# Mutating a minibinder against a HEAT repeat protein

The target, a HEAT repeat domain-containing protein from Gammaproteobacteria: MNTEELITKANEGSISSKEIKYVYDALKNGSGEAYDFLLILGRANATEYRNIVEQYLHHPEDPMLSRLALQILCRYWGKAKDYIEILCEFIEGVDWDDEEDVRDMALSCASEVFKEKNSTELLKYVYDIFNNPHEDSISRGAAYESLAVLFGIEASKLPQPLHFDLETVVVN

The starting binder, a 73-residue minibinder: DADKVRIVIGVFTLYLLLSLLKNTDDEKDKKKYKRKINNYIDDVKFFLETQSGEFKEEILEIVKKIQEEMNKQ

The predicted pose of the binder on its target:
């Protein structure tokens, strides 16, 4: 089967149960295309295979697989409430997440929880990043995004992106 | 609308990342910033699935211009 075709089918909602099982079996057998196969499961809404996705949450050898597993479980499948402890762990930071791709996704995925409820535990971790002037601006921005969702900030009250000149954008 | 808020803030994060990319000579940093830009573009596109009309078209055009500018770096 062609991996690129399967990704397209997953995104369009036309992937079959047999094709999904082929992807799952390939993941289970250690195929070299783990990222693409996880992405196919995620976009296909193949929630019956939740357990194999969870096995990738702590993947020190390739943190991008951990990031994707978190994205699938929390964002694509809407199960963020089941992973609050893992979100807190990744926001606090793990030593193998050296470029912070997992931490950034965890900060973003906090907004999936905050769409539905306030979690006092999760809020503490997110707020500590937002309120720390020693944190880098990308991470503080991700924390702000999730806080904006929690506090119900209206999009119309934010500066509109269309008014910014891309050639002159400067980080302050 | 939580998705719209996340889109607007996500685009500002993309502008920040693009500025960081433009202001570094370190090839390791360039690779990292390009990866993060691609990550955030994917997130914005996901949130755009619930949007329509002029807002969606304008955000997609901004994303396209960000991709073009990233590719020049």

The binder's first helix lies along a largely nonpolar stretch of the target that includes I138, Y144, V149 and the loop around L158 and P161. Its second helix faces a more charged surface, with R43, R67, R75, E99 and D101, and its third reaches target L162 and L166.

Every structure and binding outcome here is a computed prediction, with no experimental measurement behind it. Each design is compared with the template, the best design up to that point. Mutations always refer to the binder.

## V5F

What happens when V5 becomes phenylalanine? Predicted binding is far weaker. The valine, in helix 1, rests against target E154 and A155, while the mutant has no reliable docked position. The ring may be too large for this spot.

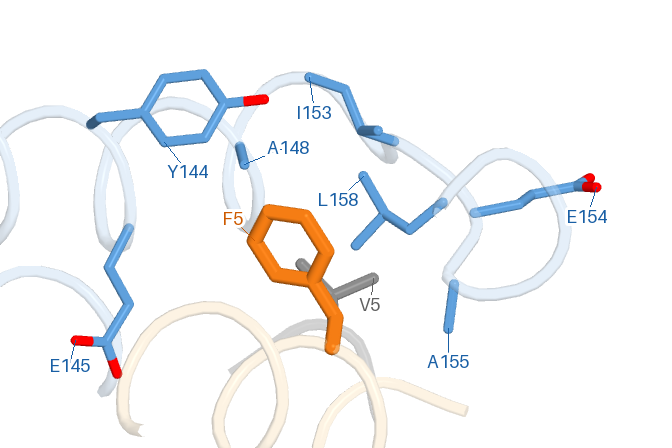
V5F near target E154, A155 and L158, with the old side chain gray, the new one orange and target residues blue. These views use one predicted model apiece and draw its polar contacts as dashes; the text follows the consensus of the predictions, so the two can differ.

## F46D

How does aspartate fare in place of F46? The design is predicted to bind worse. In helix 2, the phenylalanine lies against target R75 and Y76. Aspartate keeps those neighbors and adds salt bridges to R43 and R75 and hydrogen bonds to Q71 and Y76. These may not repay the cost of stripping water from a charge and giving up nonpolar surface. Binder L16 and S19 also lose hold of target V171.

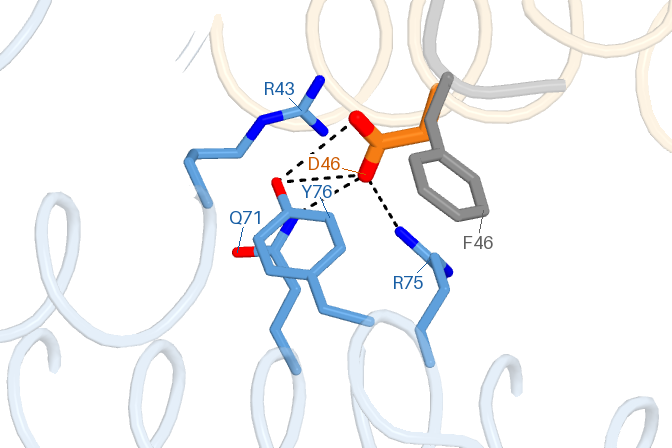
F46D with target R43, Q71, R75 and Y76.

## T13D

What does T13D do? It brings a large predicted loss. The threonine, midway along helix 1, touches target I138, and with aspartate no convincing complex emerges. A charge pressed against that hydrophobic side chain is probably costly.

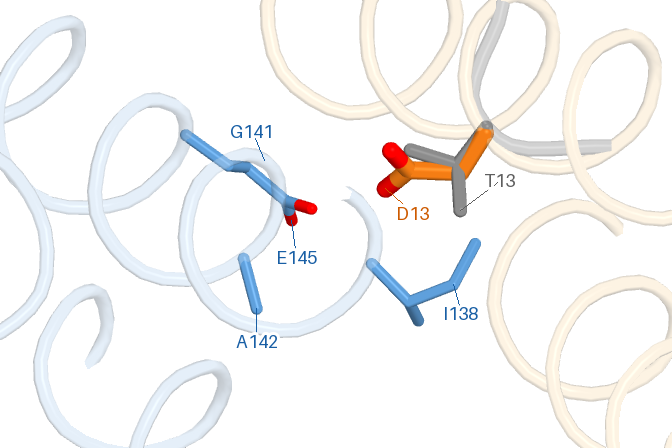
T13D, laid onto the template's pose, near target I138, G141, A142 and E145.

## L20V

What follows from shortening L20 to valine? Predicted affinity decreases. Leucine reaches from helix 1 to target I138, whereas valine makes no lasting contact. Reach seems to matter here, and valine also suits a helix less well.

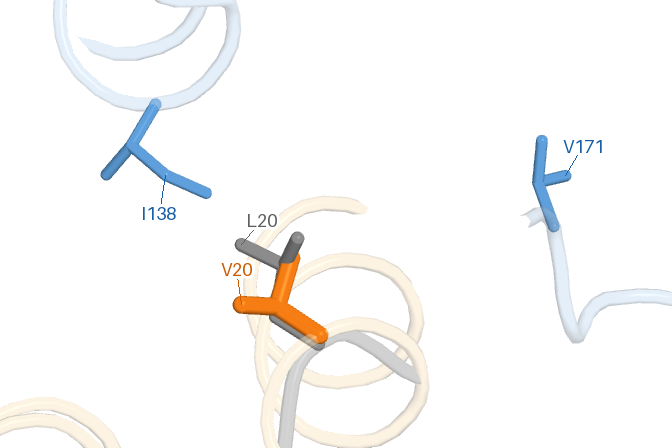
L20V with target I138 and V171.

## A2P

How does proline do at position 2? Predicted binding is stronger, and A2P joins the template. Both alanine and proline touch target K115 and V149, so the contacts do not explain the gain. Proline is often comfortable at the start of a helix and may steady this one.

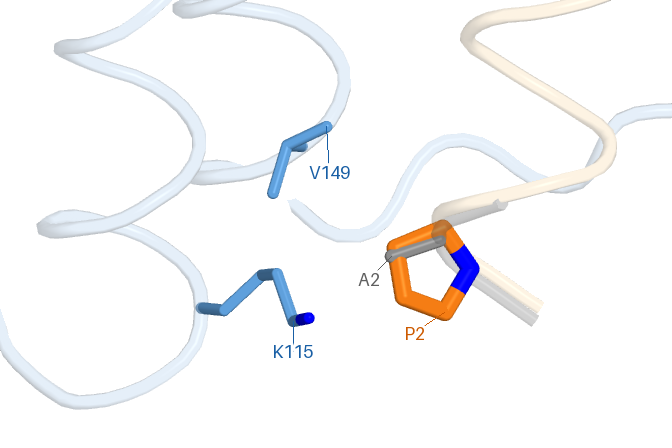
A2P with target K115 and V149.

## L17P/F46S

What comes of combining L17P and F46S? The design ranks far lower, and its placement on the target becomes uncertain. In the template, L17 meets target I138, and F46 meets R75 and Y76. Proline this deep in helix 1 probably disrupts it, while serine removes a nonpolar surface, but their effects cannot be separated.

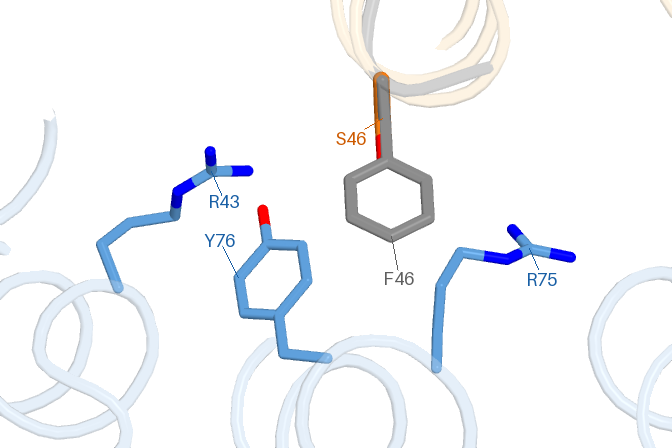
F46S, laid onto the template's pose, near target R43, R75 and Y76.

## G10K

What if G10 becomes lysine? Predicted affinity increases, so G10K is kept. The glycine has no steady partner. Lysine extends from helix 1 to form a salt bridge with target E145 and a hydrogen bond with S108, which apparently outweigh its closeness to the positive R75. Replacing glycine may also stabilize the helix.

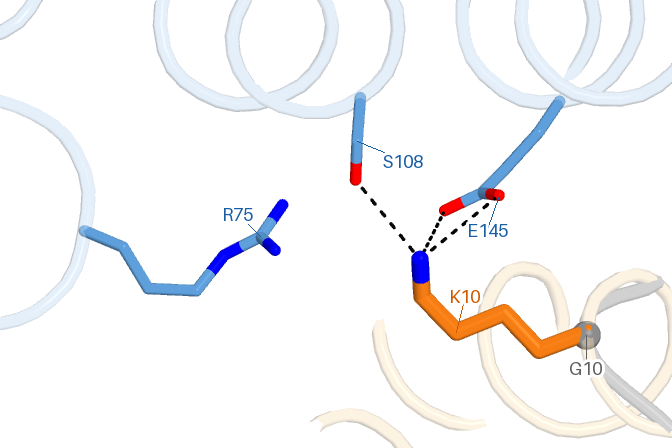
G10K with target R75, S108 and E145.

## F47L

How does leucine compare with F47? It is predicted to bind better, and F47L is carried forward. The helix 2 ring leans on target R75, which leucine only grazes. Binder V5 gains contact with target A148 and V149, and F46 with R43, although the salt bridges from binder K36 to D104 and binder D43 to R75 disappear. The smaller side chain may let the binder settle differently.

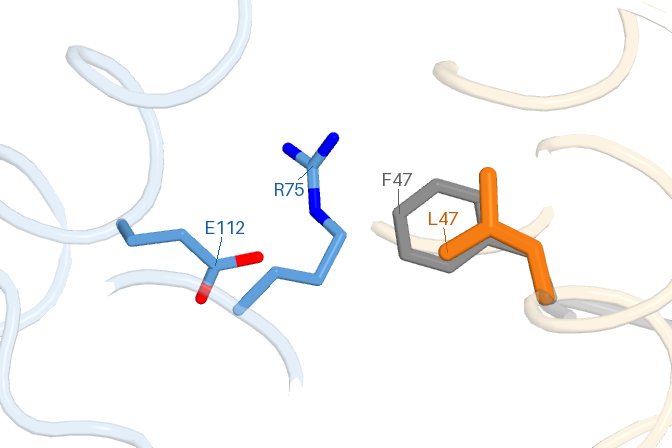
F47L with target R75 and E112.

## V5Y

What does tyrosine do at position 5? Predicted affinity decreases sharply. The valine now nestles among target A148, V149 and A155. Tyrosine leaves A148 and V149 and lies along I153, E154, A155 and L158. Together with V5F, this suggests a recess too tight for an aromatic ring.

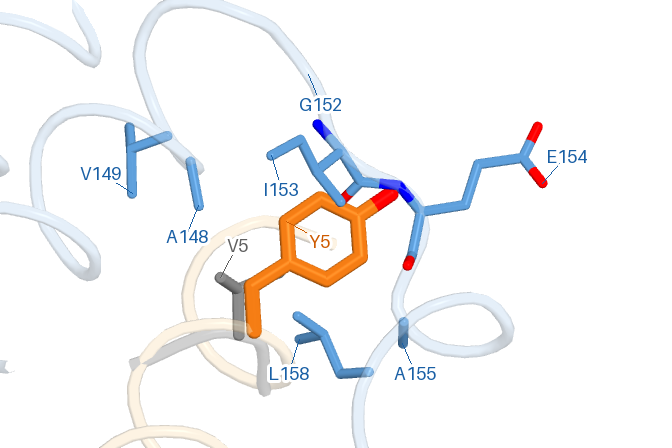
V5Y with target A148, V149, I153, E154, A155 and L158.

## K36R

What is the effect of exchanging K36 for arginine? Predicted binding is weaker. The helix 2 lysine forms a hydrogen bond to the backbone of target E99 and a salt bridge with D101. Arginine keeps both and also reaches D104 and the E100 backbone, so the local contacts do not explain the loss. Binder V5 does slip off target A148 and V149, and K32 off E99, perhaps reflecting a poorer overall fit.

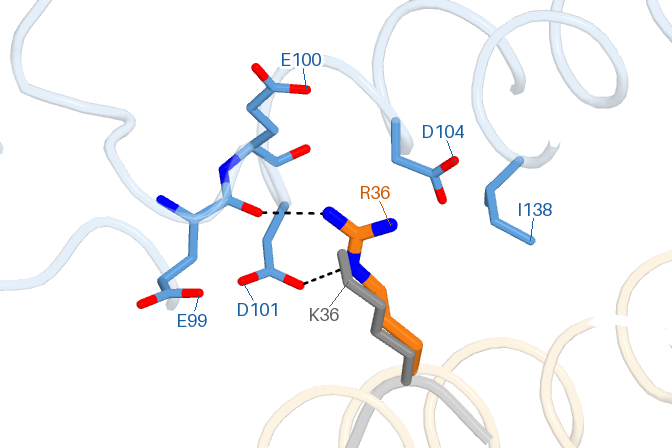
K36R with target E99, E100, D101 and D104.

## R6I/I62Y

How do R6I and I62Y perform together? They bring a predicted gain, and both enter the template. In helix 1, R6 forms a salt bridge with target E112 and a hydrogen bond with S111, but sits near the positive R75 and K115. Isoleucine fits against S111, E145 and V149 without that repulsion, and binder D3 now pairs with K115, though it lies near the negative E112. In helix 3, I62 touches target P161 and L162, while tyrosine retains only P161. Charge relief is a plausible benefit, but neither mutation can be credited alone.

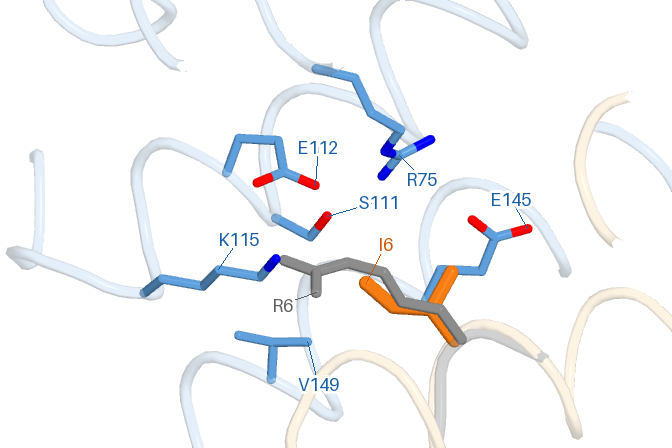
R6I with target R75, S111, E112, K115, E145 and V149.

## K32R

What happens with arginine in place of K32? Predicted binding is about the same, and the template keeps lysine. Both side chains rest against target E99 from helix 2, so either long, positive residue seems to serve.

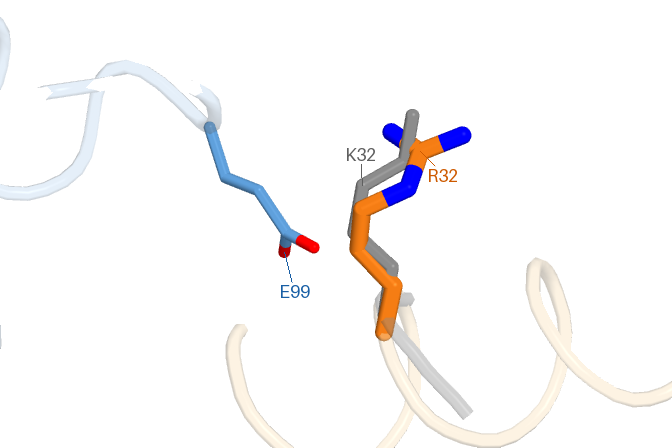
K32R with target E99.

## F46I

How does isoleucine fare at position 46? The design ranks about level, so F46 stays. The ring covers target R43, R75 and Y76, and isoleucine keeps R43 and Y76. Aromatic contact with R75 appears dispensable.

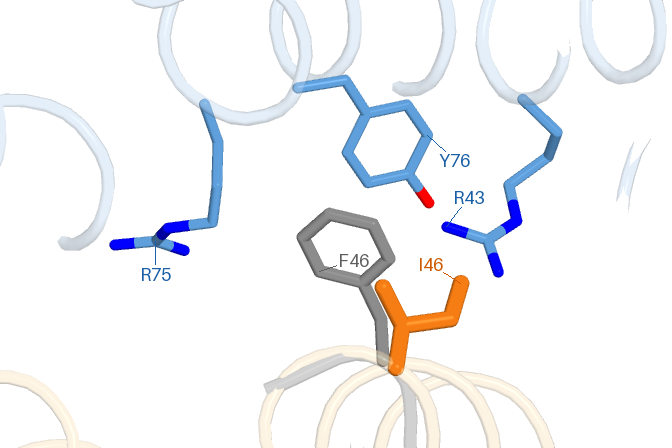
F46I with target R43, R75 and Y76.

## F46L

And what about F46L? Predicted affinity hardly moves, and the template is unchanged. Of the ring's partners, leucine retains only target Y76. Given the results with isoleucine and aspartate, a sizable nonpolar group beside Y76 seems to matter more than its exact shape.

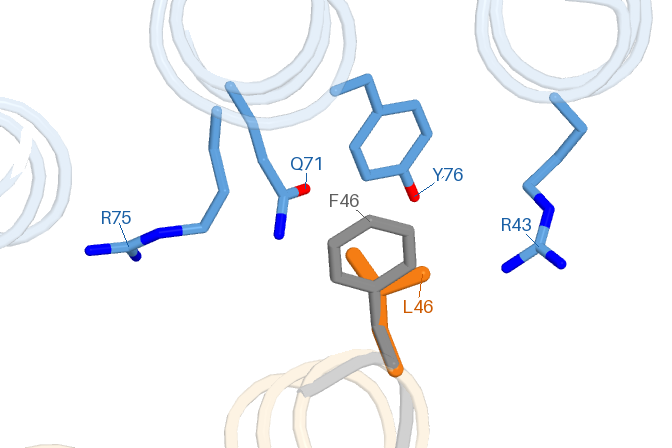
F46L with target R43, Q71, R75 and Y76.

## E61K

What does reversing the charge with E61K do? There is no clear change in predicted binding, and E61 remains. Neither residue at this helix 3 position makes lasting contact with the target, which probably explains the indifference.

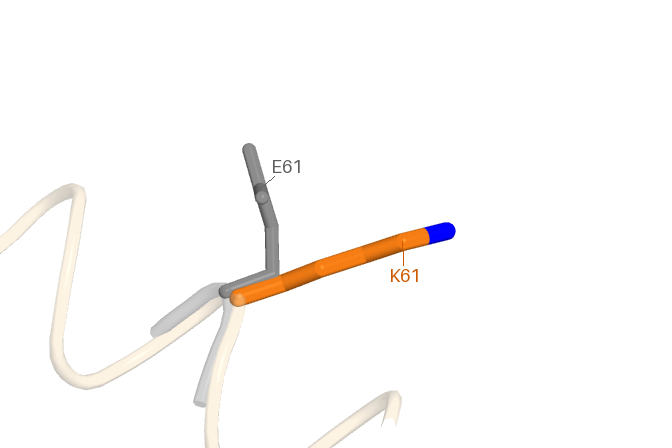
E61K, with no target residue close enough to be drawn.

## I6N/K32Y

What results from pairing I6N with K32Y? The design is predicted to bind much worse. Asparagine trades isoleucine's snug contacts for hydrogen bonds to target S111, K115 and E145, and leaves V149. Tyrosine still touches target E99 but lacks lysine's charge. Binder V5 also loses target L158, and I9 loses F164. Weaker nonpolar contact along helix 1 is a possible cause, though either mutation could contribute.

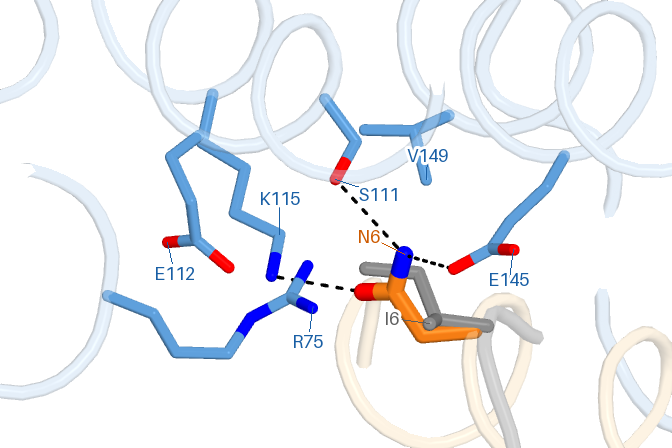
I6N with target S111, K115, E145 and V149.

## K10L

What changes when K10 becomes leucine? The result is a predicted loss. Lysine's salt bridge to target E145 and hydrogen bond to S108 vanish, and leucine merely brushes E145. Since leucine also favors helices, lysine's advantage over glycine probably owes something to those polar bonds.

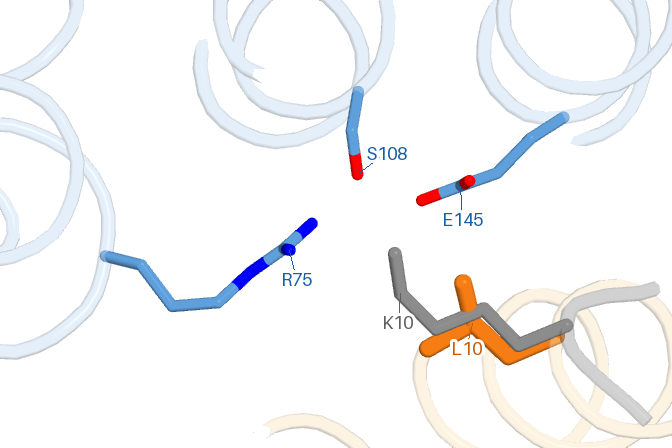
K10L with target R75, S108 and E145.

## E49R

How does the design respond to E49R? It ranks about the same, and E49 is retained. The helix 2 glutamate forms a salt bridge with target R43, whereas arginine puts a like charge beside it. That pairing evidently contributes little, perhaps because water screens it.

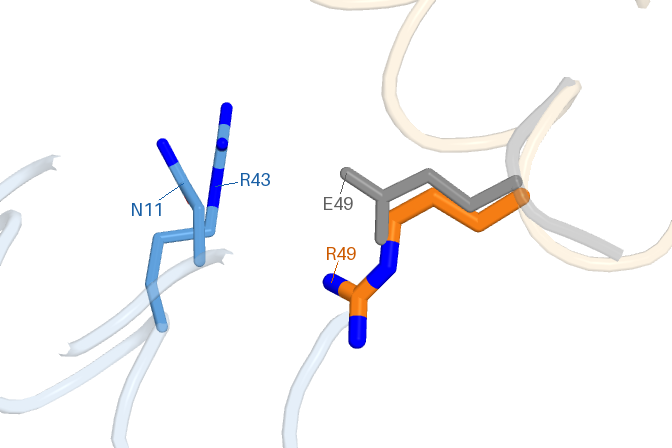
E49R with target N11 and R43.

## The best design

The best design carries A2P/R6I/G10K/F47L/I62Y. It is predicted to bind far better than the starting binder, with a confidently modelled interface.

Its sequence: DPDKVIIVIKVFTLYLLLSLLKNTDDEKDKKKYKRKINNYIDDVKFLLETQSGEFKEEILEYVKKIQEEMNKQ

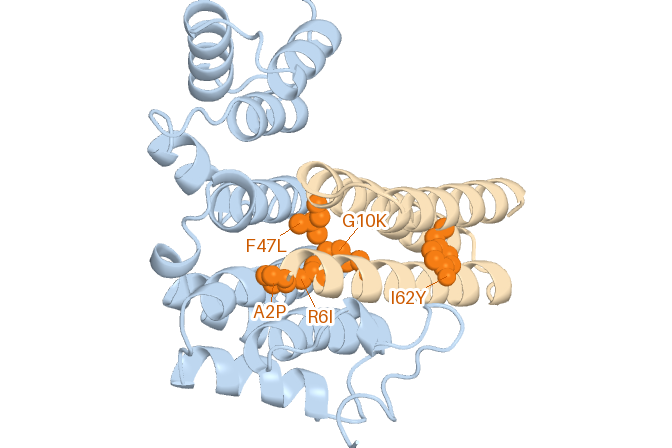
The final complex, with the target pale blue, the binder pale orange and the side chains that differ from the start as orange spheres.

## What this target wants from a binder

The predictions favor a mostly nonpolar face on binder helix 1. Position 5 suits a compact residue such as valine beside target A148, A155 and L158. I9 and F12 cover the region around target Y144 and F164, though neither is tested. T13, L16, L17 and L20 gather around target I138, with leucine's reach preferred at 20. Proline is favored at 2, and lysine at 10, where it meets target S108 and E145. Isoleucine at 6 and tyrosine at 62 are supported only as a pair.

On helix 2, the predictions favor lysine at 36 facing target E99 and D101, phenylalanine, isoleucine or leucine at 46 beside target Y76, and leucine over phenylalanine at 47. Position 32 accepts lysine or arginine, while 49, like 61 on helix 3, tolerates charge reversal.

They argue against aromatic rings at 5, aspartate at 13 or 46, and, less conclusively, asparagine at 6 or proline in the middle of helix 1. Extra salt bridges and hydrogen bonds do not guarantee a predicted gain, especially when nonpolar contact is given up to make them.